# Designing a minibinder for UPF0235 protein KKY_3248

The target is UPF0235 protein KKY_3248, from Devosiaceae.

Target sequence: MTGPTFYTLLADGARVGLRVTPNADANRIEGARIRADGACLLAVRVCAPPDKGAANTAVIALLAKALSLPKSALTLASGQTSRTKVILVRGEPGPLFSALESLAAR

Starting binder: SIEEIVRFAERLLKEPREGAIQRIENFIVYARWILRKGGRYLSPEFRRQARRYIRELERILRRLRRKLQ

This is the structural model for those sequences.
């Protein structure tokens, strides 16, 4: 066990930090990455372009699928126009902990 | 394991790193969820041990927060 993590677990969900690469060759979650400033984010690639919220919609769909949750349980809390985003996830913290730790290990 | 997390937390007291506190906080939330949802399906011994480790982690966390202020 080392270093920072990309999420904060809550009694009723999680707050998840992402670094998003739009216009990618696939929709894929690539695992936890530590930036030069020390922040830890979940690296995510989506095929969708960055404009008009298309990348945001694709990111929510991808993360919801990875967490086995409906898209309505996920809300973009910050980063509407930034590649660094925060998603609020509603759900049981037990399954979320297991799923998010699995995503970190990629 | 819970024991590995407690050992990690004890080492962090000697060399505090703010980013690592979040891992301890996440684990406490998870452990409390296990106790809440597991209920009577968990042995009394396991429940006692988990509660003891959670108390220890919370004590360590309070000290860490003071050191990092």
């Amino acid at each position: 066990m080392t270093g920072p993590t990309f999420y904060t677990l809550l009694a009723d969900g999680a707050r998840v930090g992402l670094r998003v690469t739009p216009n990618a060759d696939a929709n894929r979650i690539e695992g936890a990455r530590i930036r030069a400033d020390g922040a830890c984010l979940l690296a995510v690639r989506v095929c969708a372009p960055p404009d008009k919220g298309a990348a945001n919609t694709a990111v929510i769909a991808l993360l919801a699928k990875a967490l086995s949750l409906p898209k309505s349980a996920l809300t973009l809390a910050s980063g509407q126009t930034s590649r660094t985003k925060v998603i609020l996830v509603r759900g049981e913290p037990g399954p979320l902990f297991s799923a998010l730790e699995s995503l970190a290990a990629r | 394991s819970i024991e590995e997390i407690v050992r990690f937390a004890e080492r962090l007291l000697k060399e505090p790193r703010e980013g690592a506190i979040q891992r301890i906080e996440n684990f406490i939330v998870y452990a409390r969820w296990i106790l809440r949802k597991g209920g009577r399906y968990l042995s009394p011994e396991f429940r006692r041990q988990a509660r003891r480790y959670i108390r220890e982690l919370e004590r360590i966390l309070r000290r860490l927060r003071r050191k990092l202020q």

All structures and binding effects here are computed estimates that only experiments could confirm.

## Trial 1: F8Y + N26E

F8Y + N26E is expected to weaken binding sharply. In the starting design, our first incumbent, F8 on helix 1 rests against target M1, while N26 on helix 2 hydrogen-bonds to the backbone of target Y7 and L9. The variant has no reliable docked structure. Glutamate lacks asparagine's hydrogen-bond donor, a plausible problem, though F8Y may contribute.

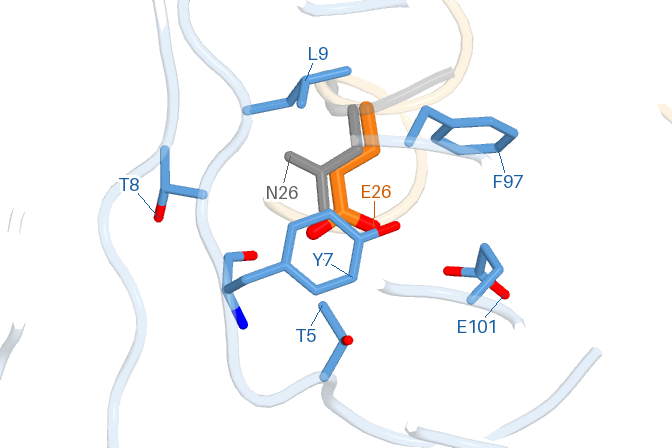
N26E overlaid on the earlier pose near target Y7, T8 and L9, with the old side chain gray, the new one orange and target residues blue. Each close-up shows one of several predicted models, with close polar atoms joined by dashes; the discussion ignores those that don't recur across predictions.

## Trial 2: A20L + R23V

For A20L + R23V, predicted affinity stays about level with the incumbent's. On helix 2, valine gives up R23's contacts with target M1, G3 and T5 and touches T2 instead. L20 newly reaches target G3 and P4, perhaps offsetting the loss. Neither mutation is kept.

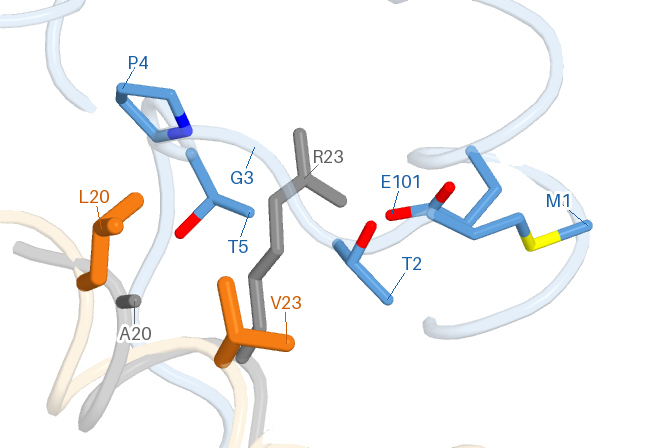
R23V and A20L beside target M1 through T5.

## Trial 3: I5L + R11E

The I5L + R11E mutant looks like an improvement in the predictions. Contact with target M1 passes from binder positions 5 and 8 to E11. Also on helix 1, F8 settles against target F97 and E101, and E4 hydrogen-bonds to target S98. This broader grip may explain the gain, and both mutations join the incumbent.

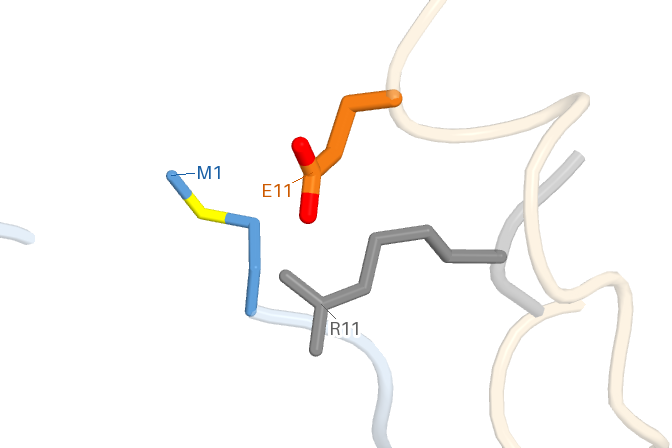
R11E near target M1, with the old binder overlaid on the new pose.

## Trial 4: A20D + N26H

A20D + N26H seems to hurt predicted binding badly. D20 adds a hydrogen bond to the target's G3 backbone, and H26 keeps the backbone bonds to target Y7 and L9 while reaching F97. Binder Q22 loses contacts with target T5 and T8, but the contacts don't readily explain so large a drop.

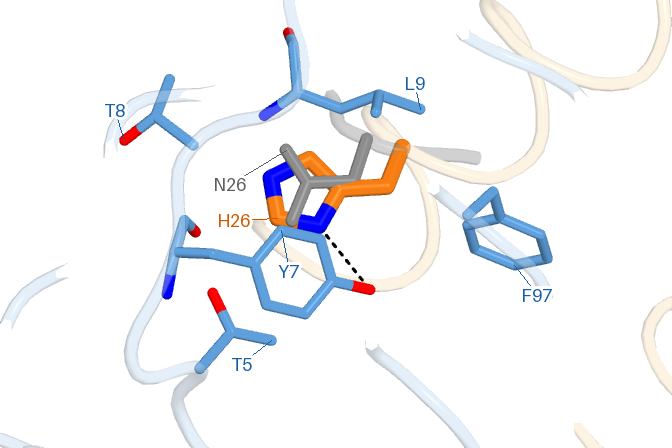
N26H among target T5, Y7, T8, L9 and F97.

## Trial 5: E4P + Y30W

Should E4P + Y30W be adopted, the target is predicted to be held more weakly. Proline removes the hydrogen bond to target S98, and binder F8 leaves target F97 and E101. On helix 2, Y30 lay against target G94 and F97, whereas the bulkier tryptophan keeps only F97.

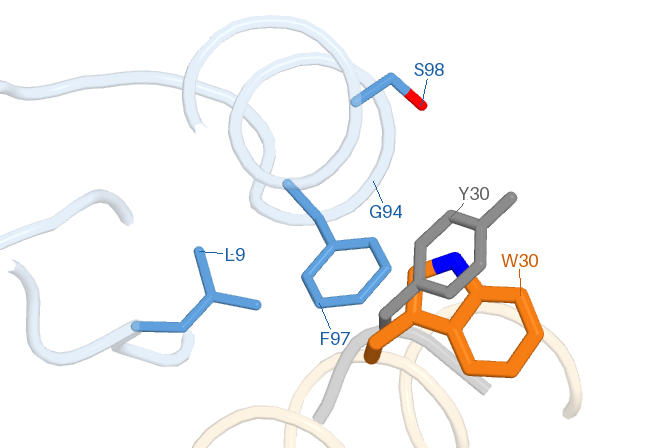
Y30W near target G94, F97 and S98.

## Trial 6: E4K + E15P

With E4K + E15P applied, modelled binding is reduced. Lysine only brushes target S98, probably a poor substitute for a carboxylate that accepts a hydrogen bond. In the binder's loop, proline loses just a faint contact with target T2, though it may also constrain the backbone.

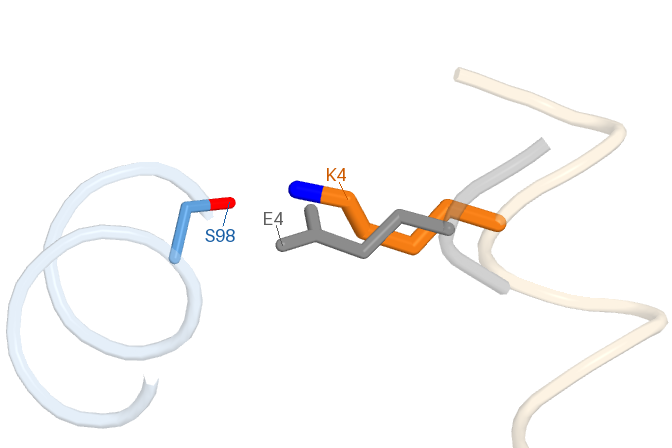
E4K beside target S98.

## Trial 7: E15L + V29A

E15L + V29A is expected to weaken binding substantially. L15 gains contact with target T2 and G3, but on helix 2, V29 spanned target L9, L10 and P93, and alanine reaches only L9. That likely leaves a hydrophobic patch underfilled. Binder E4 also loses its bond to target S98.

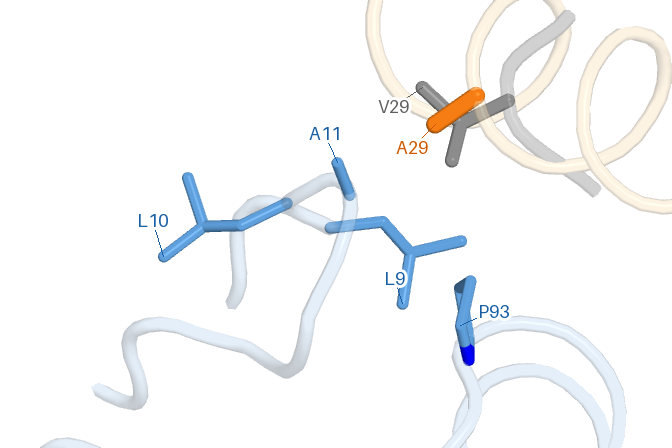
V29A near target L9, L10 and P93.

## Trial 8: R23N + N26V

For R23N + N26V, computed affinity falls steeply. In the incumbent, R23 hydrogen-bonds to the backbone of target M1, G3 and P4 and forms a salt bridge with E101. The short, neutral asparagine keeps only the G3 bond. Valine's side chain cannot replace N26's hydrogen bonds to the target strand, and the binder shifts position.

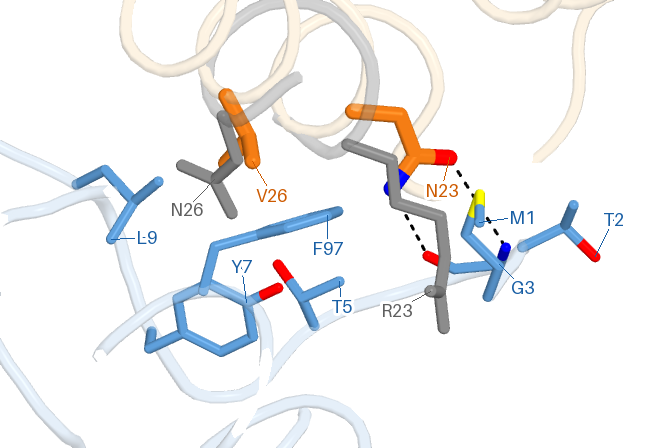
R23N and N26V near target G3, Y7, L9 and F97.

## Trial 9: F27V + Y30S

Honestly, F27V + Y30S looks like a big step backward in the predictions. Both smaller side chains touch target F97, which F27 only grazed, but S30 no longer reaches target G94. Removing two aromatic rings from helix 2 may cost both interface coverage and support within the binder.

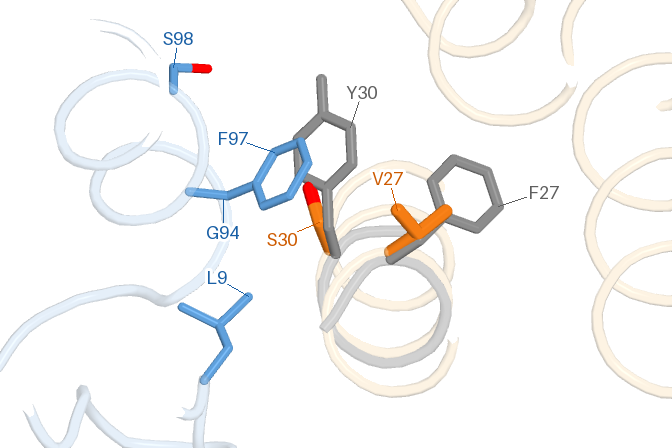
Y30S and F27V near target G94 and F97.

## Trial 10: E3R + Q22G

E3R + Q22G seems to help predicted binding. Binder position 3, on helix 1, makes no lasting target contact either way. On helix 2, glycine surrenders Q22's hydrogen bonds to target Y7 and T8, while binder N26 gains contact with target F97. The extra room may let the helix seat better, though a charge effect from E3R is also possible. Both mutations join the incumbent.

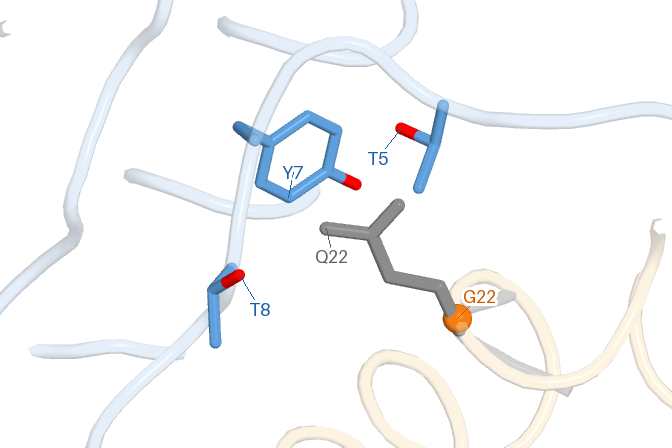
Q22G beside target T5, Y7 and T8.

## Trial 11: E4V + F8I

Adopting E4V + F8I is predicted to loosen the hold on the target considerably. Valine cannot hydrogen-bond to target S98. Where F8's ring touched target M1, F97 and E101, isoleucine merely skims M1. Binder R23 also loses its salt bridge to target E101.

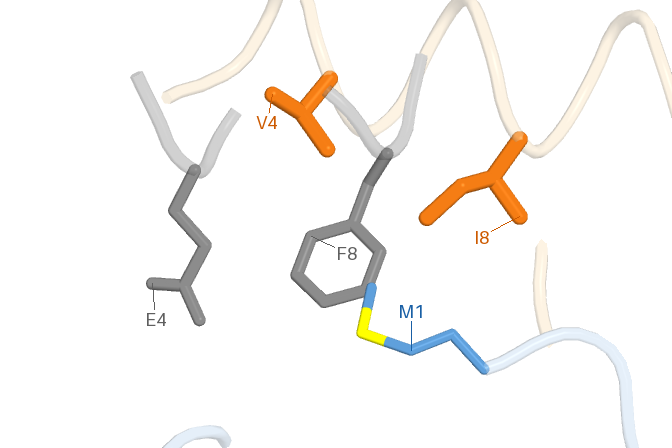
F8I and E4V with target M1, the old binder overlaid on the new pose.

## Trial 12: E4Q + G22R

With E4Q + G22R applied, modelled binding is greatly reduced. R22 hydrogen-bonds to the target's T5 backbone, but Q4 misses target S98, and binder F8 and E11 lose contacts with target F97, E101 and M1. One new bond apparently cannot make up for a loosened helix 1.

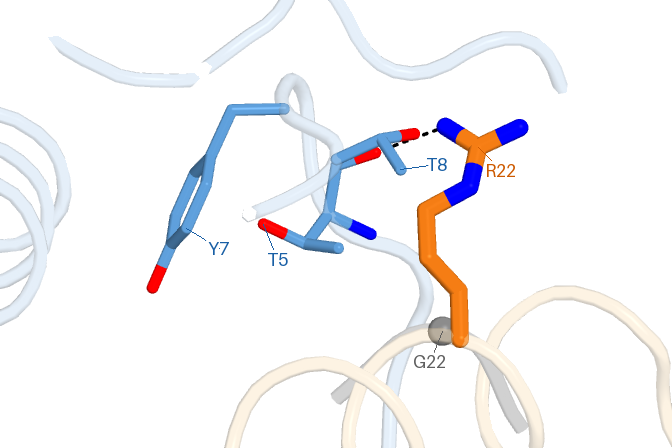
G22R beside target T5, Y7 and T8.

## Trial 13: E15Q + Y30H

E15Q + Y30H is expected to weaken binding markedly. Histidine still touches target G94 and F97, and Q15 drops only a marginal contact with target T2. Farther away, binder E4 loses target S98 and F8 loses F97 and E101, for reasons the local contacts don't reveal.

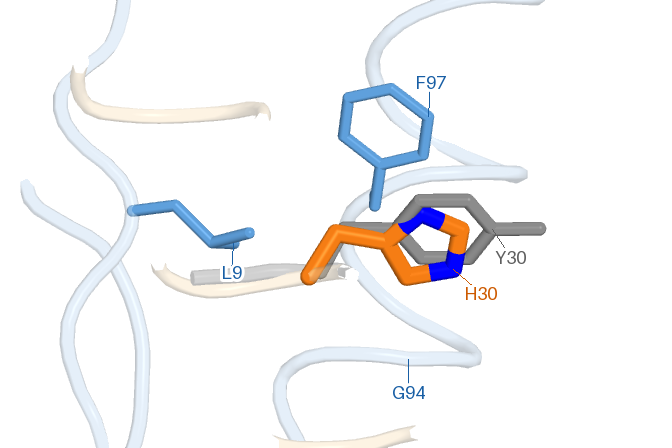
Y30H near target L9, G94 and F97.

## Trial 14: F8R + E11D

For F8R + E11D, predicted affinity falls. R8 forms a salt bridge with target E101 but gives up the ring's packing against M1 and F97. The shorter D11 also misses target M1. Nonpolar contact seems worth more here than the new charge pair.

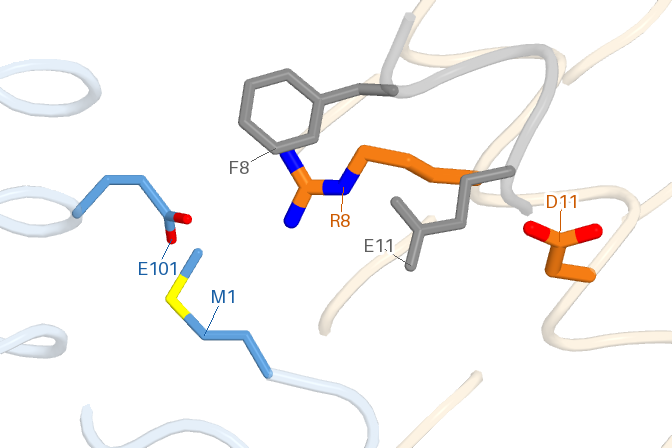
F8R and E11D near target M1 and E101, with the old binder overlaid on the new pose.

## Trial 15: E4D + Y30R

The E4D + Y30R mutant looks like a major setback in the predictions. Aspartate keeps the charge but loses the bond to target S98, suggesting that length matters too. R30 touches target F97 but not G94, and the binder moves from its earlier placement.

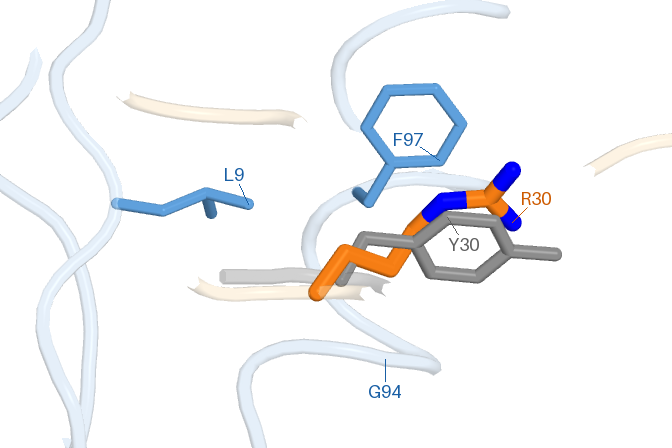
Y30R near target L9, G94 and F97.

## Trial 16: V29R + Y30R

V29R + Y30R seems to hurt predicted binding severely. The incumbent's V29 and Y30 cover target L9, P93, G94 and F97, and the variant yields no trustworthy complex. Two long, charged side chains probably suit this nonpolar surface poorly.

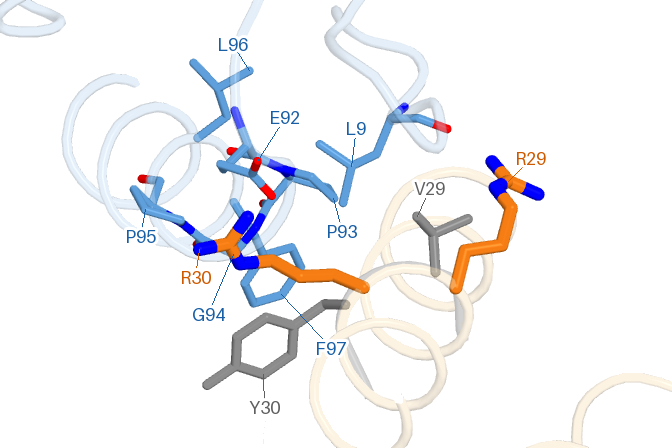
Y30R and V29R overlaid on the earlier pose near target L9, P93, G94 and F97.

## Trial 17: G22I + W33D

With G22I + W33D adopted, the predicted hold on the target would be far weaker, and no dependable binding arrangement emerges. W33, on helix 2, hydrogen-bonds to target E92 and lies across P93, G94 and P95. Aspartate removes that broad ring and may repel E92, while I22 could crowd target T5.

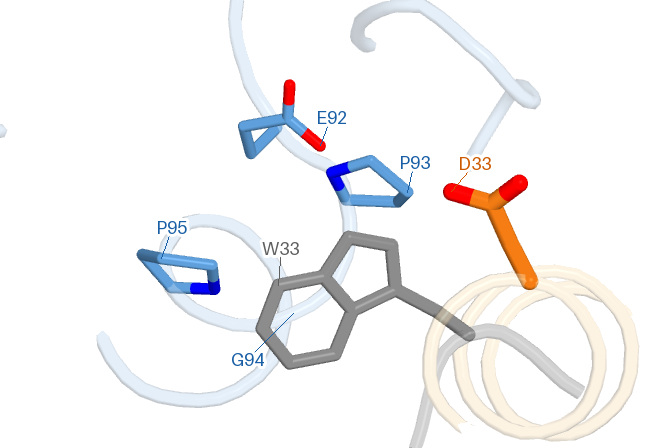
W33D overlaid on the earlier pose near target E92 through P95.

## What the predictions favor

The best design comes from trial 10 and carries E3R + I5L + R11E + Q22G. It is predicted to bind far better than the start, with a confidently modelled interface.

Final binder: SIRELVRFAEELLKEPREGAIGRIENFIVYARWILRKGGRYLSPEFRRQARRYIRELERILRRLRRKLQ

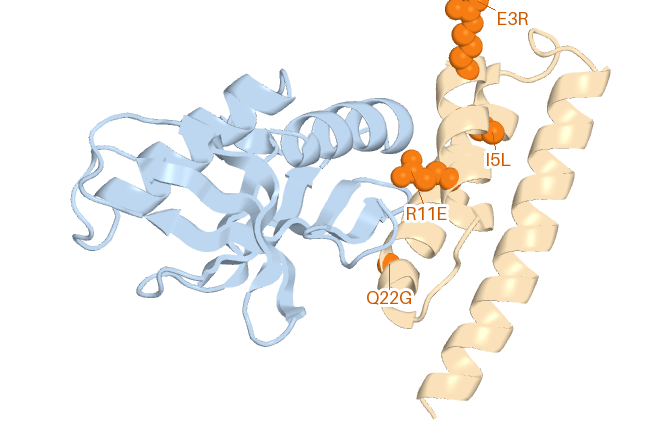
The final complex, with the target pale blue, the binder pale orange and side chains that differ from the start as orange spheres.

Because every trial pairs two mutations, preferences at single positions are inferences.

On helix 2, the predictions favor asparagine at 26 to hydrogen-bond with the target strand at Y7 and L9. They favor hydrophobic V29 and aromatic Y30 and W33 over target L9 and the stretch from E92 to F97. Glycine does well at 22. R23 ties the target's N-terminus to E101, although valine there is tolerated alongside A20L in the starting design.

On helix 1, they favor glutamate at 4 for target S98, phenylalanine at 8 for M1, F97 and E101, and glutamate at 11 to reach M1.

They argue against replacing E4, F8, N26 or Y30, even with similar residues, and against shrinking V29, putting a large side chain at 22, or adding charge at 29, 30 or 33.